The target was a fibrinogen C-terminal domain-containing protein from Ostreidae (oysters), possibly a single domain of it.

Target sequence: MTTKHGGWTVIQRRVNGSVDFNNNWAEYKNGFGFADHEYWIGNDMLHRLTSQKPQELRVDMERFNGEKAYAVYSRFAVGDESSKYKLEVNGYSGNAGDSLDFHNNMKFSTPDEDNDSDSSRSCATKYRSGWWFNSCSHTKPNGQYTDSEKTGYEFVTWKLWKNSWISLKSIKLMICPRD

Starting nanobody, numbered sequentially along the chain: EVQLQASGGGLVQAGGSLRLSCAASGRTSSLKEAAWFRQAPGKEREFVTAISLIDGSTSYTDSVKGRFTISRDNAKNTVYLEMNSLKPEDTAVYYCATNAVVLGDLALNAELYLYWGQGTQVTVSS

Predicted structure:
Amino acid sequence: MTTKHGGWTVIQRRVNGSVDFNNNWAEYKNGFGFADHEYWIGNDMLHRLTSQKPQELRVDMERFNGEKAYAVYSRFAVGDESSKYKLEVNGYSGNAGDSLDFHNNMKFSTPDEDNDSDSSRSCATKYRSGWWFNSCSHTKPNGQYTDSEKTGYEFVTWKLWKNSWISLKSIKLMICPRD
Amino acid sequence: EVQLQASGGGLVQAGGSLRLSCAASGRTSSLKEAAWFRQAPGKEREFVTAISLIDGSTSYTDSVKGRFTISRDNAKNTVYLEMNSLKPEDTAVYYCATNAVVLGDLALNAELYLYWGQGTQVTVSS
């Protein structure tokens, strides 16, 4: 597996649960894991790549039964650290449903840095991951990985696909420059 | 924030040797991969070699295999490039780069490196 796939750069991948995604601000800022396996590219790198040139985002996902779906966003950008890596994501197309709309304009949160919309608790601490949490999520690519299909809010999920919190066998986020 | 300082360049005759150093300072505990790239005048920056800072595994571009060796000294937060049997075509500015992600086969992609040093000039005379 590579970080490039038909001109796309993979920025996040889950496939087998080999990498721990329950990480703090410093790890999500810098990146972690293995670029050809499971990894997070790093929020500083996301900011650099999306600020140098406009980027599309593609999300590919697969259930344990082999069924696949995708989402594409014609606009994907991540702010700098002073903005708490604020997410811009617009221009949805695909067949998985728009689970990122709920996260548009949200700040990034990690267990040690709560920037979410839920004033009473930390979504990142509760769900053991870093993400652009609202109160809390409609998708959790960095959520808890499972070895088989299970149902649970805490898992790697894309809610609008099947209107369900089913845990995914794999999910991959990729970016490509727009022209 | 990580700062990288590349040093050890110079003028050497063909067949000679040089040792380059890349010293890291600042927040170095998260670094997982280091690499050397080079850029000859009028050419694009090209991959030379990379090392995993975790397990020490290495990769090299074909034109330097057997002549160049990358190594690390974790106590000094420093990565080295031993260059032997130098050729005029090795003349370039050499840059070190690092990242917090293990890149594997993607270590050749310069765009995936977050931190870069200033270059050090290597000139190989015929």

All structures here were computed, and every binding outcome was judged from those models rather than measured.

## Variant 1

G104->S + L114->I, both in the binder's CDR3, gave a poorer predicted binder. S104 added a hydrogen bond to target D36. I114 still touched target M45 but lost the leucine's contact with D44 and its backbone hydrogen bond to R48. Branching close to the backbone may fit poorly against this target helix, though neither mutation was tested alone.

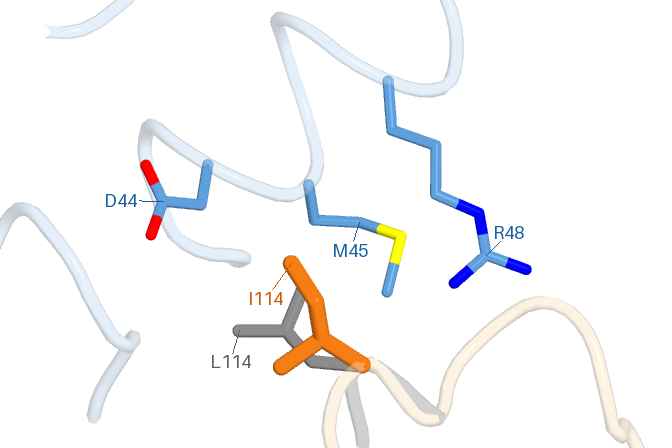
L114->I near target D44, M45 and R48, with the old side chain in gray, the new one in orange and target residues in blue. These views use one predicted model apiece and draw its polar contacts as dashes; the discussion ignores those that don't recur across predictions.

## Variant 2

The CDR3 pair V101->R + Y115->F caused a large predicted loss. V101 had nestled against target G31, F32, A35 and Y39, and Y115 had hydrogen-bonded to target N30. The variant could not be placed reliably. A long, charged arginine probably suits that nonpolar site badly, and phenylalanine lacks tyrosine's hydroxyl.

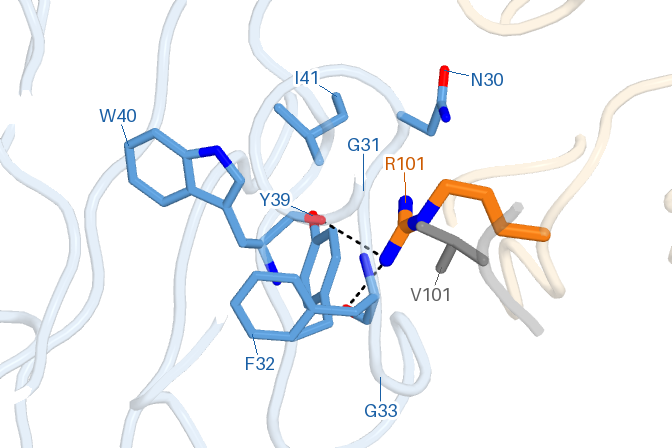
V101->R with target N30, G31, F32, G33, Y39, W40 and I41.

## Variant 3

D105->T in CDR3 left predicted binding essentially unchanged. The aspartate had no consistent partner, while the threonine's backbone hydrogen-bonded to target D36. That added bond brought no clear benefit, and the starting design remained the parent sequence.

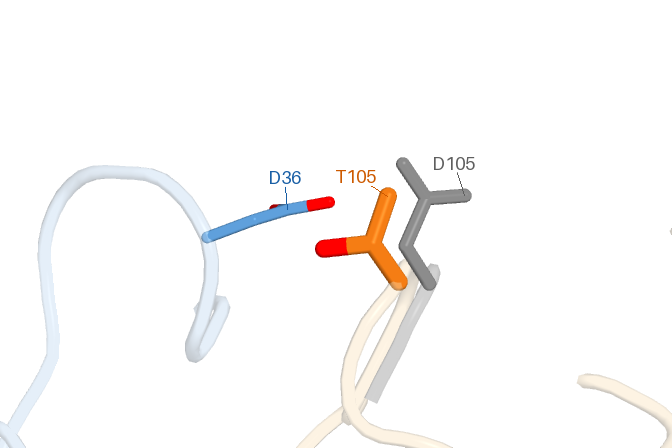
D105->T beside target D36.

## Variant 4

N99->M in CDR3 was a predicted gain. The asparagine had only grazed target N30, whereas methionine lay against target I41 and M45. A flexible, nonpolar side chain probably helped by covering this hydrophobic patch. The variant became the parent sequence.

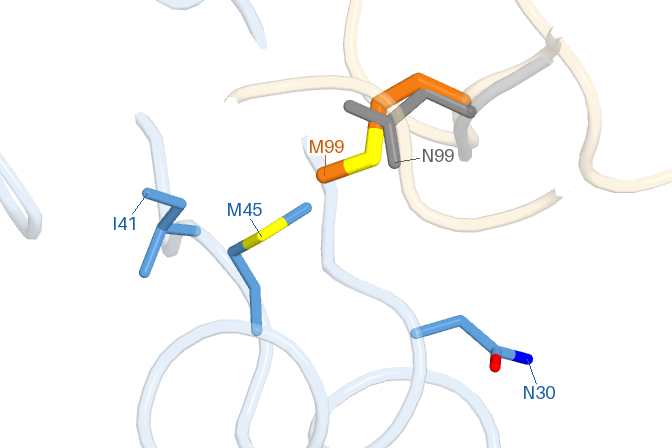
N99->M with target N30, I41 and M45.

## Variant 5

With Y113->M + L114->V in CDR3, the design ranked far worse. Both original residues had made backbone hydrogen bonds to target R48, and L114 had also rested on D44 and M45. No dependable complex was predicted. Valine branches near the backbone as isoleucine does, so it may have shared that difficulty, but the change at 113 could also have mattered.

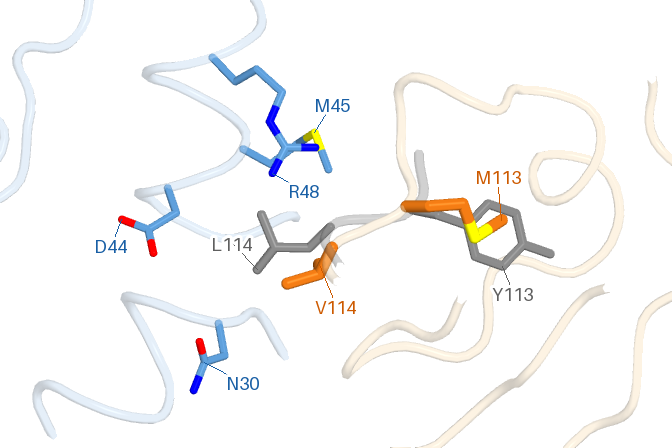
L114->V and Y113->M with target N30, D44, M45 and R48.

## Variant 6

V101->L alone had a strongly negative predicted effect. Leucine kept the contacts with target F32, A35 and Y39 and reached I41, but gave up G31 and F34. Since the side chain stayed nonpolar, size and shape were the likely problem: this target loop appeared to need the compact valine.

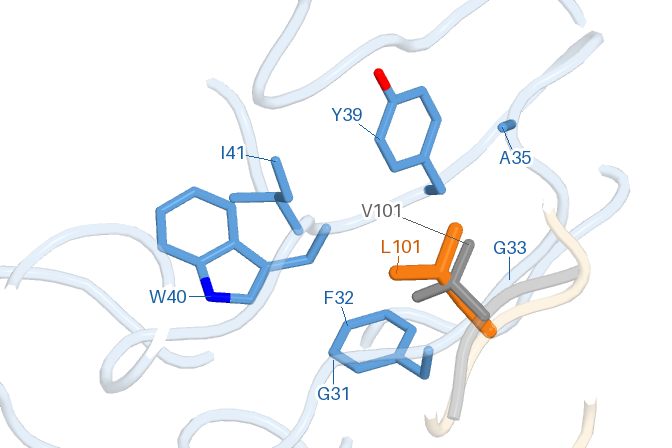
V101->L with target G31, F32, G33, A35, Y39, W40 and I41.

## Variant 7

M99->L + L114->Y produced a much poorer predicted binder. In the parent sequence, these residues had met target M45 together, with M99 also touching I41 and L114 engaging D44 and R48. The variant's placement was too uncertain to show whether the branched leucine, the bulky tyrosine or their combination disturbed this area.

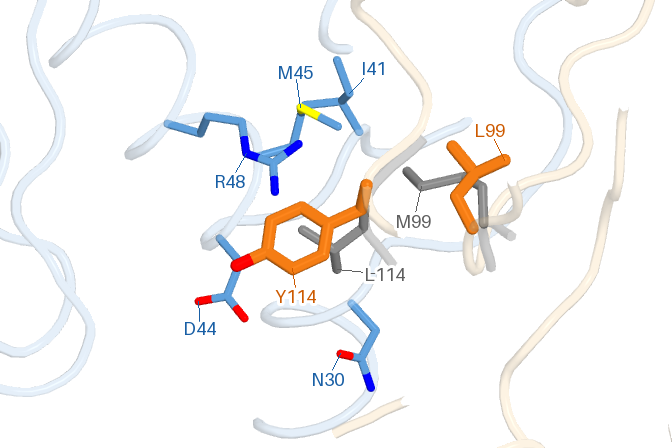
L114->Y and M99->L with target N30, I41, D44, M45 and R48.

## Variant 8

R27->D + L114->W was expected to hurt binding considerably. In CDR1, R27 had brushed target A26 and N30, and the aspartate made no lasting contact. W114 retained the leucine's interactions and also leaned on target R48, while binder Y115 lost its hydrogen bond to N30. These modest changes did not explain so large a drop.

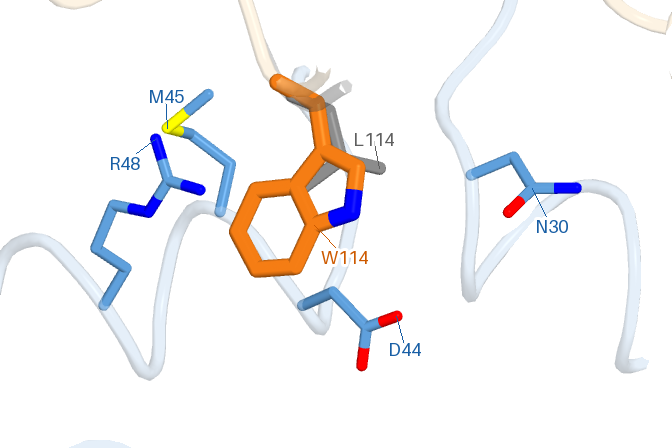
L114->W with target N30, D44, M45 and R48.

## Variant 9

L112->V in CDR3 ranked worse. Leucine had lightly touched target T9, I41 and M45, and the shorter valine reached only M45. Even loose coverage of this mostly nonpolar surface seemed to be useful.

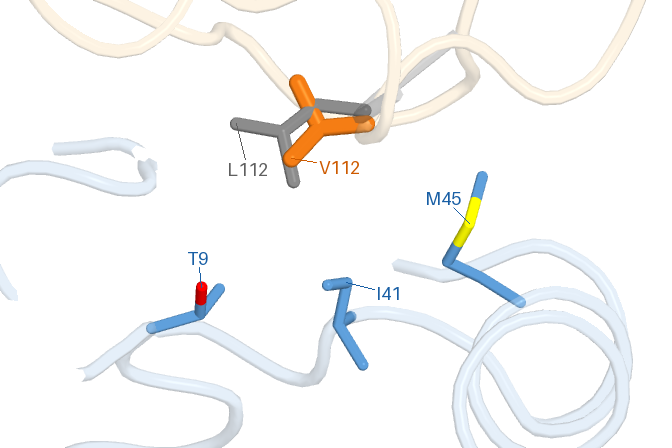
L112->V with target T9, I41 and M45.

## Variant 10

A large predicted loss followed the CDR3 mutations L103->Y + Y113->E. L103 had sat at the edge of target A35, and Y113 had bonded to target R48 through its backbone. Glutamate might seem a natural partner for that arginine, but the variant yielded no trustworthy binding geometry, leaving the cause unresolved.

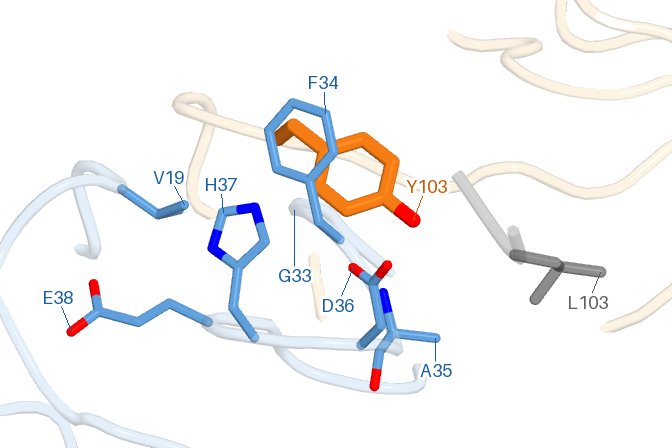
L103->Y, with the variant laid onto the parent sequence's pose, near target V19, G33, F34, A35, D36, H37 and E38.

## Variant 11

The predicted effect of L112->F + L114->Y was neutral. F112 made firmer contact with target T9 and I41. Y114 preserved the leucine's interactions and added packing against target R48, and binder L106 reached target T3. Tyrosine could therefore be accommodated at 114, which suggested that it alone did not account for variant 7. Neither mutation was kept.

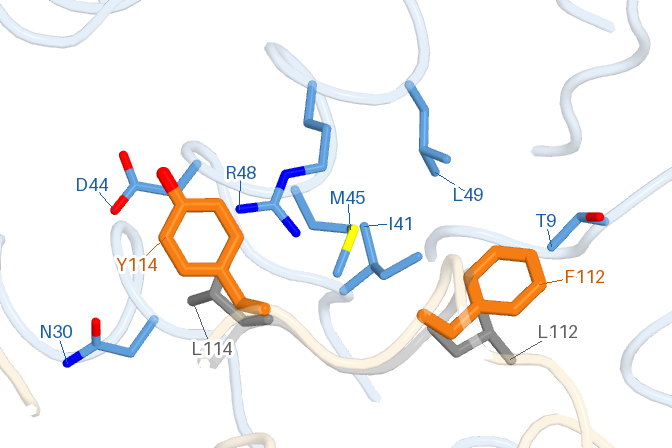
L114->Y and L112->F with target T9, N30, I41, D44, M45, R48 and L49.

## Variant 12

M99->S + V102->P was expected to hurt. Serine gave up the hydrophobic contacts with target I41 and M45. In CDR3, V102 had paired backbone to backbone with target G33 and A35; proline, which has no amide hydrogen, lost the G33 bond while keeping the A35 bond and the contact with F34.

Elsewhere, binder V101 left target Y39 and Y115 lost its bond to N30. Binder L106 reached target D36, but D105 also brought a like charge near it. Either mutation could have contributed to the loss.

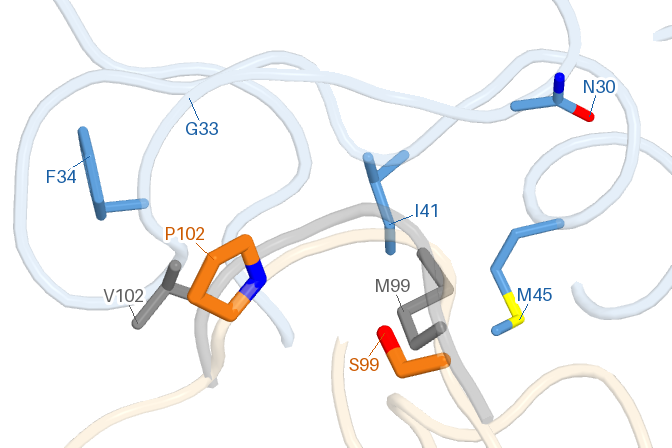
V102->P and M99->S with target N30, G33, F34, I41 and M45.

## Variant 13

A100->T + E111->W, both in CDR3, ranked level with the parent sequence. T100 added a hydrogen bond to the backbone of target N30, and W111 exchanged faint contacts for packing against target K4 and a hydrogen bond to T9. Binder D105 gained a backbone bond to target D36, though their negative charges sat close together. Meanwhile V101 lost target F34 and A35, and V102 lost its bond to G33. Gains and losses may have cancelled.

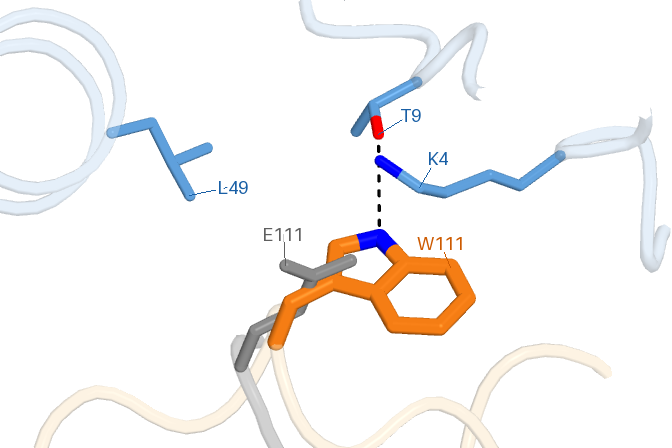
E111->W with target K4, T9 and L49.

## Variant 14

L106->K + L114->M in CDR3 gave a better predicted binder. K106 pressed more closely against target A35. M114 kept the contacts with target D44 and M45 and the backbone bond to R48, and its flexible side chain also lay along R48. These gains apparently outweighed the loss of binder Y115's bond to N30 and the approach of binder D105 to the similarly charged D36. The two mutations could not be credited separately, and both entered the parent sequence.

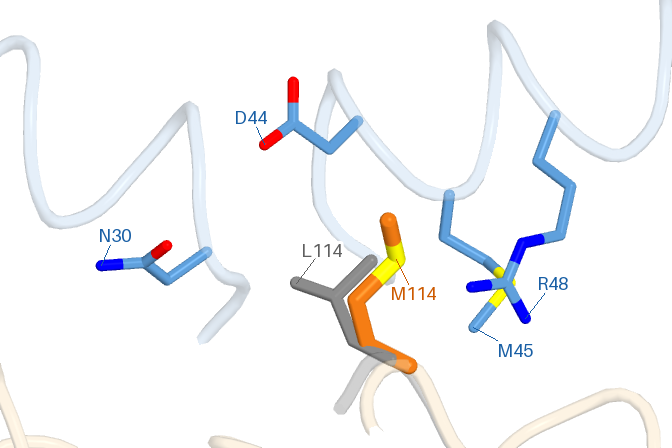
L114->M with target N30, D44, M45 and R48.

## Variant 15

For L103->R, the predicted effect was sharply negative. Leucine had only skimmed target A35 and D36, and arginine found no stable partner despite the nearby acid. Binder M99 also lost target M45, and K106 lost A35. These indirect changes suggested that L103 helped hold CDR3 in shape.

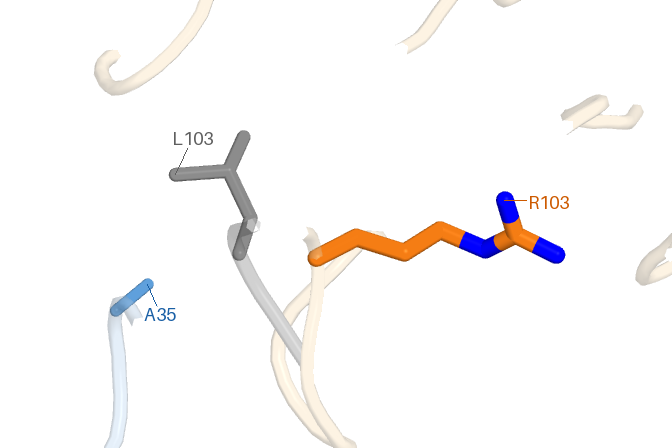
L103->R beside target A35.

## Variant 16

M99->W + Y113->I made little difference to predicted binding. Tryptophan lost the methionine's contacts with target I41 and M45, while I113 kept the backbone bond to R48. Binder V101 lost target F34 and A35, but Y115 regained its bond to N30 and D105 no longer crowded D36. Such compensation may explain why M99 could be spared here. The parent sequence stayed as it was.

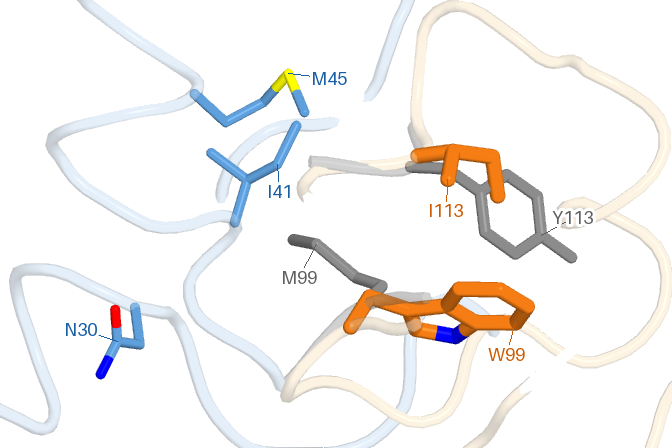
Y113->I and M99->W with target N30, I41 and M45.

## Variant 17

D105->T + Y113->W was expected to help. Threonine removed the negative charge next to target D36, lay against that residue and hydrogen-bonded to it through both backbone and side chain. Binder K106 now formed a salt bridge with D36, and W113 kept the backbone bond to target R48. I54 in CDR2 reached target F34, although V101 lost F34 and A35.

D105->T had been neutral in variant 3, so it may have depended on the later mutations, particularly K106, or the benefit may have come from W113. Both mutations were kept.

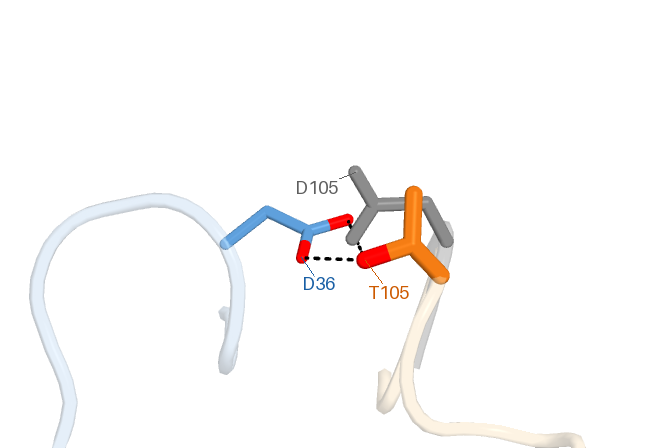
D105->T beside target D36.

## Final design and target preferences

Variant 17 was the best design overall, carrying N99->M + D105->T + L106->K + Y113->W + L114->M. It was a far better predicted binder than the starting nanobody, and its interface was modelled with confidence.

Final sequence: EVQLQASGGGLVQAGGSLRLSCAASGRTSSLKEAAWFRQAPGKEREFVTAISLIDGSTSYTDSVKGRFTISRDNAKNTVYLEMNSLKPEDTAVYYCATMAVVLGTKALNAELWMYWGQGTQVTVSS

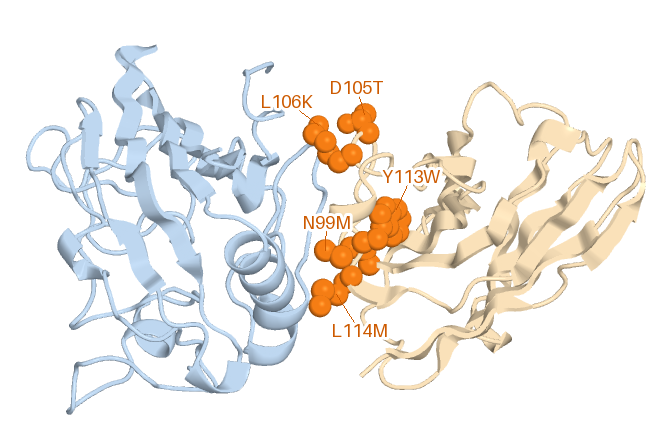
The whole final complex, with the target in pale blue, the binder in pale orange and side chains that differ from the start as orange spheres.

The predictions favored a CDR3 spanning the target's G31 to Y39 loop and the helical face around D44, M45 and R48. At the loop, they favored a compact valine at binder 101 and a residue at 102 able to make backbone hydrogen bonds with target G33 and A35. Around target D36, the preferred arrangement was a neutral hydrogen-bonding threonine at binder 105 beside a positive lysine at 106.

On the helical face, the predictions favored flexible, nonpolar methionines at binder 99 and 114, with the backbones of 113 and 114 bonded to target R48. Tyrosine at 114 and isoleucine at 113 were tolerated in particular combinations, and the final design had tryptophan at 113.

The clearest changes to avoid were leucine at binder 101, arginine at 103 and shortening L112 to valine, each a predicted loss on its own. Arginine at 101, proline at 102 and isoleucine or valine at 114 were also suspect, though tested only in pairs. Extra contacts did not reliably improve predicted binding, and even lightly touching residues such as L103 and L112 mattered.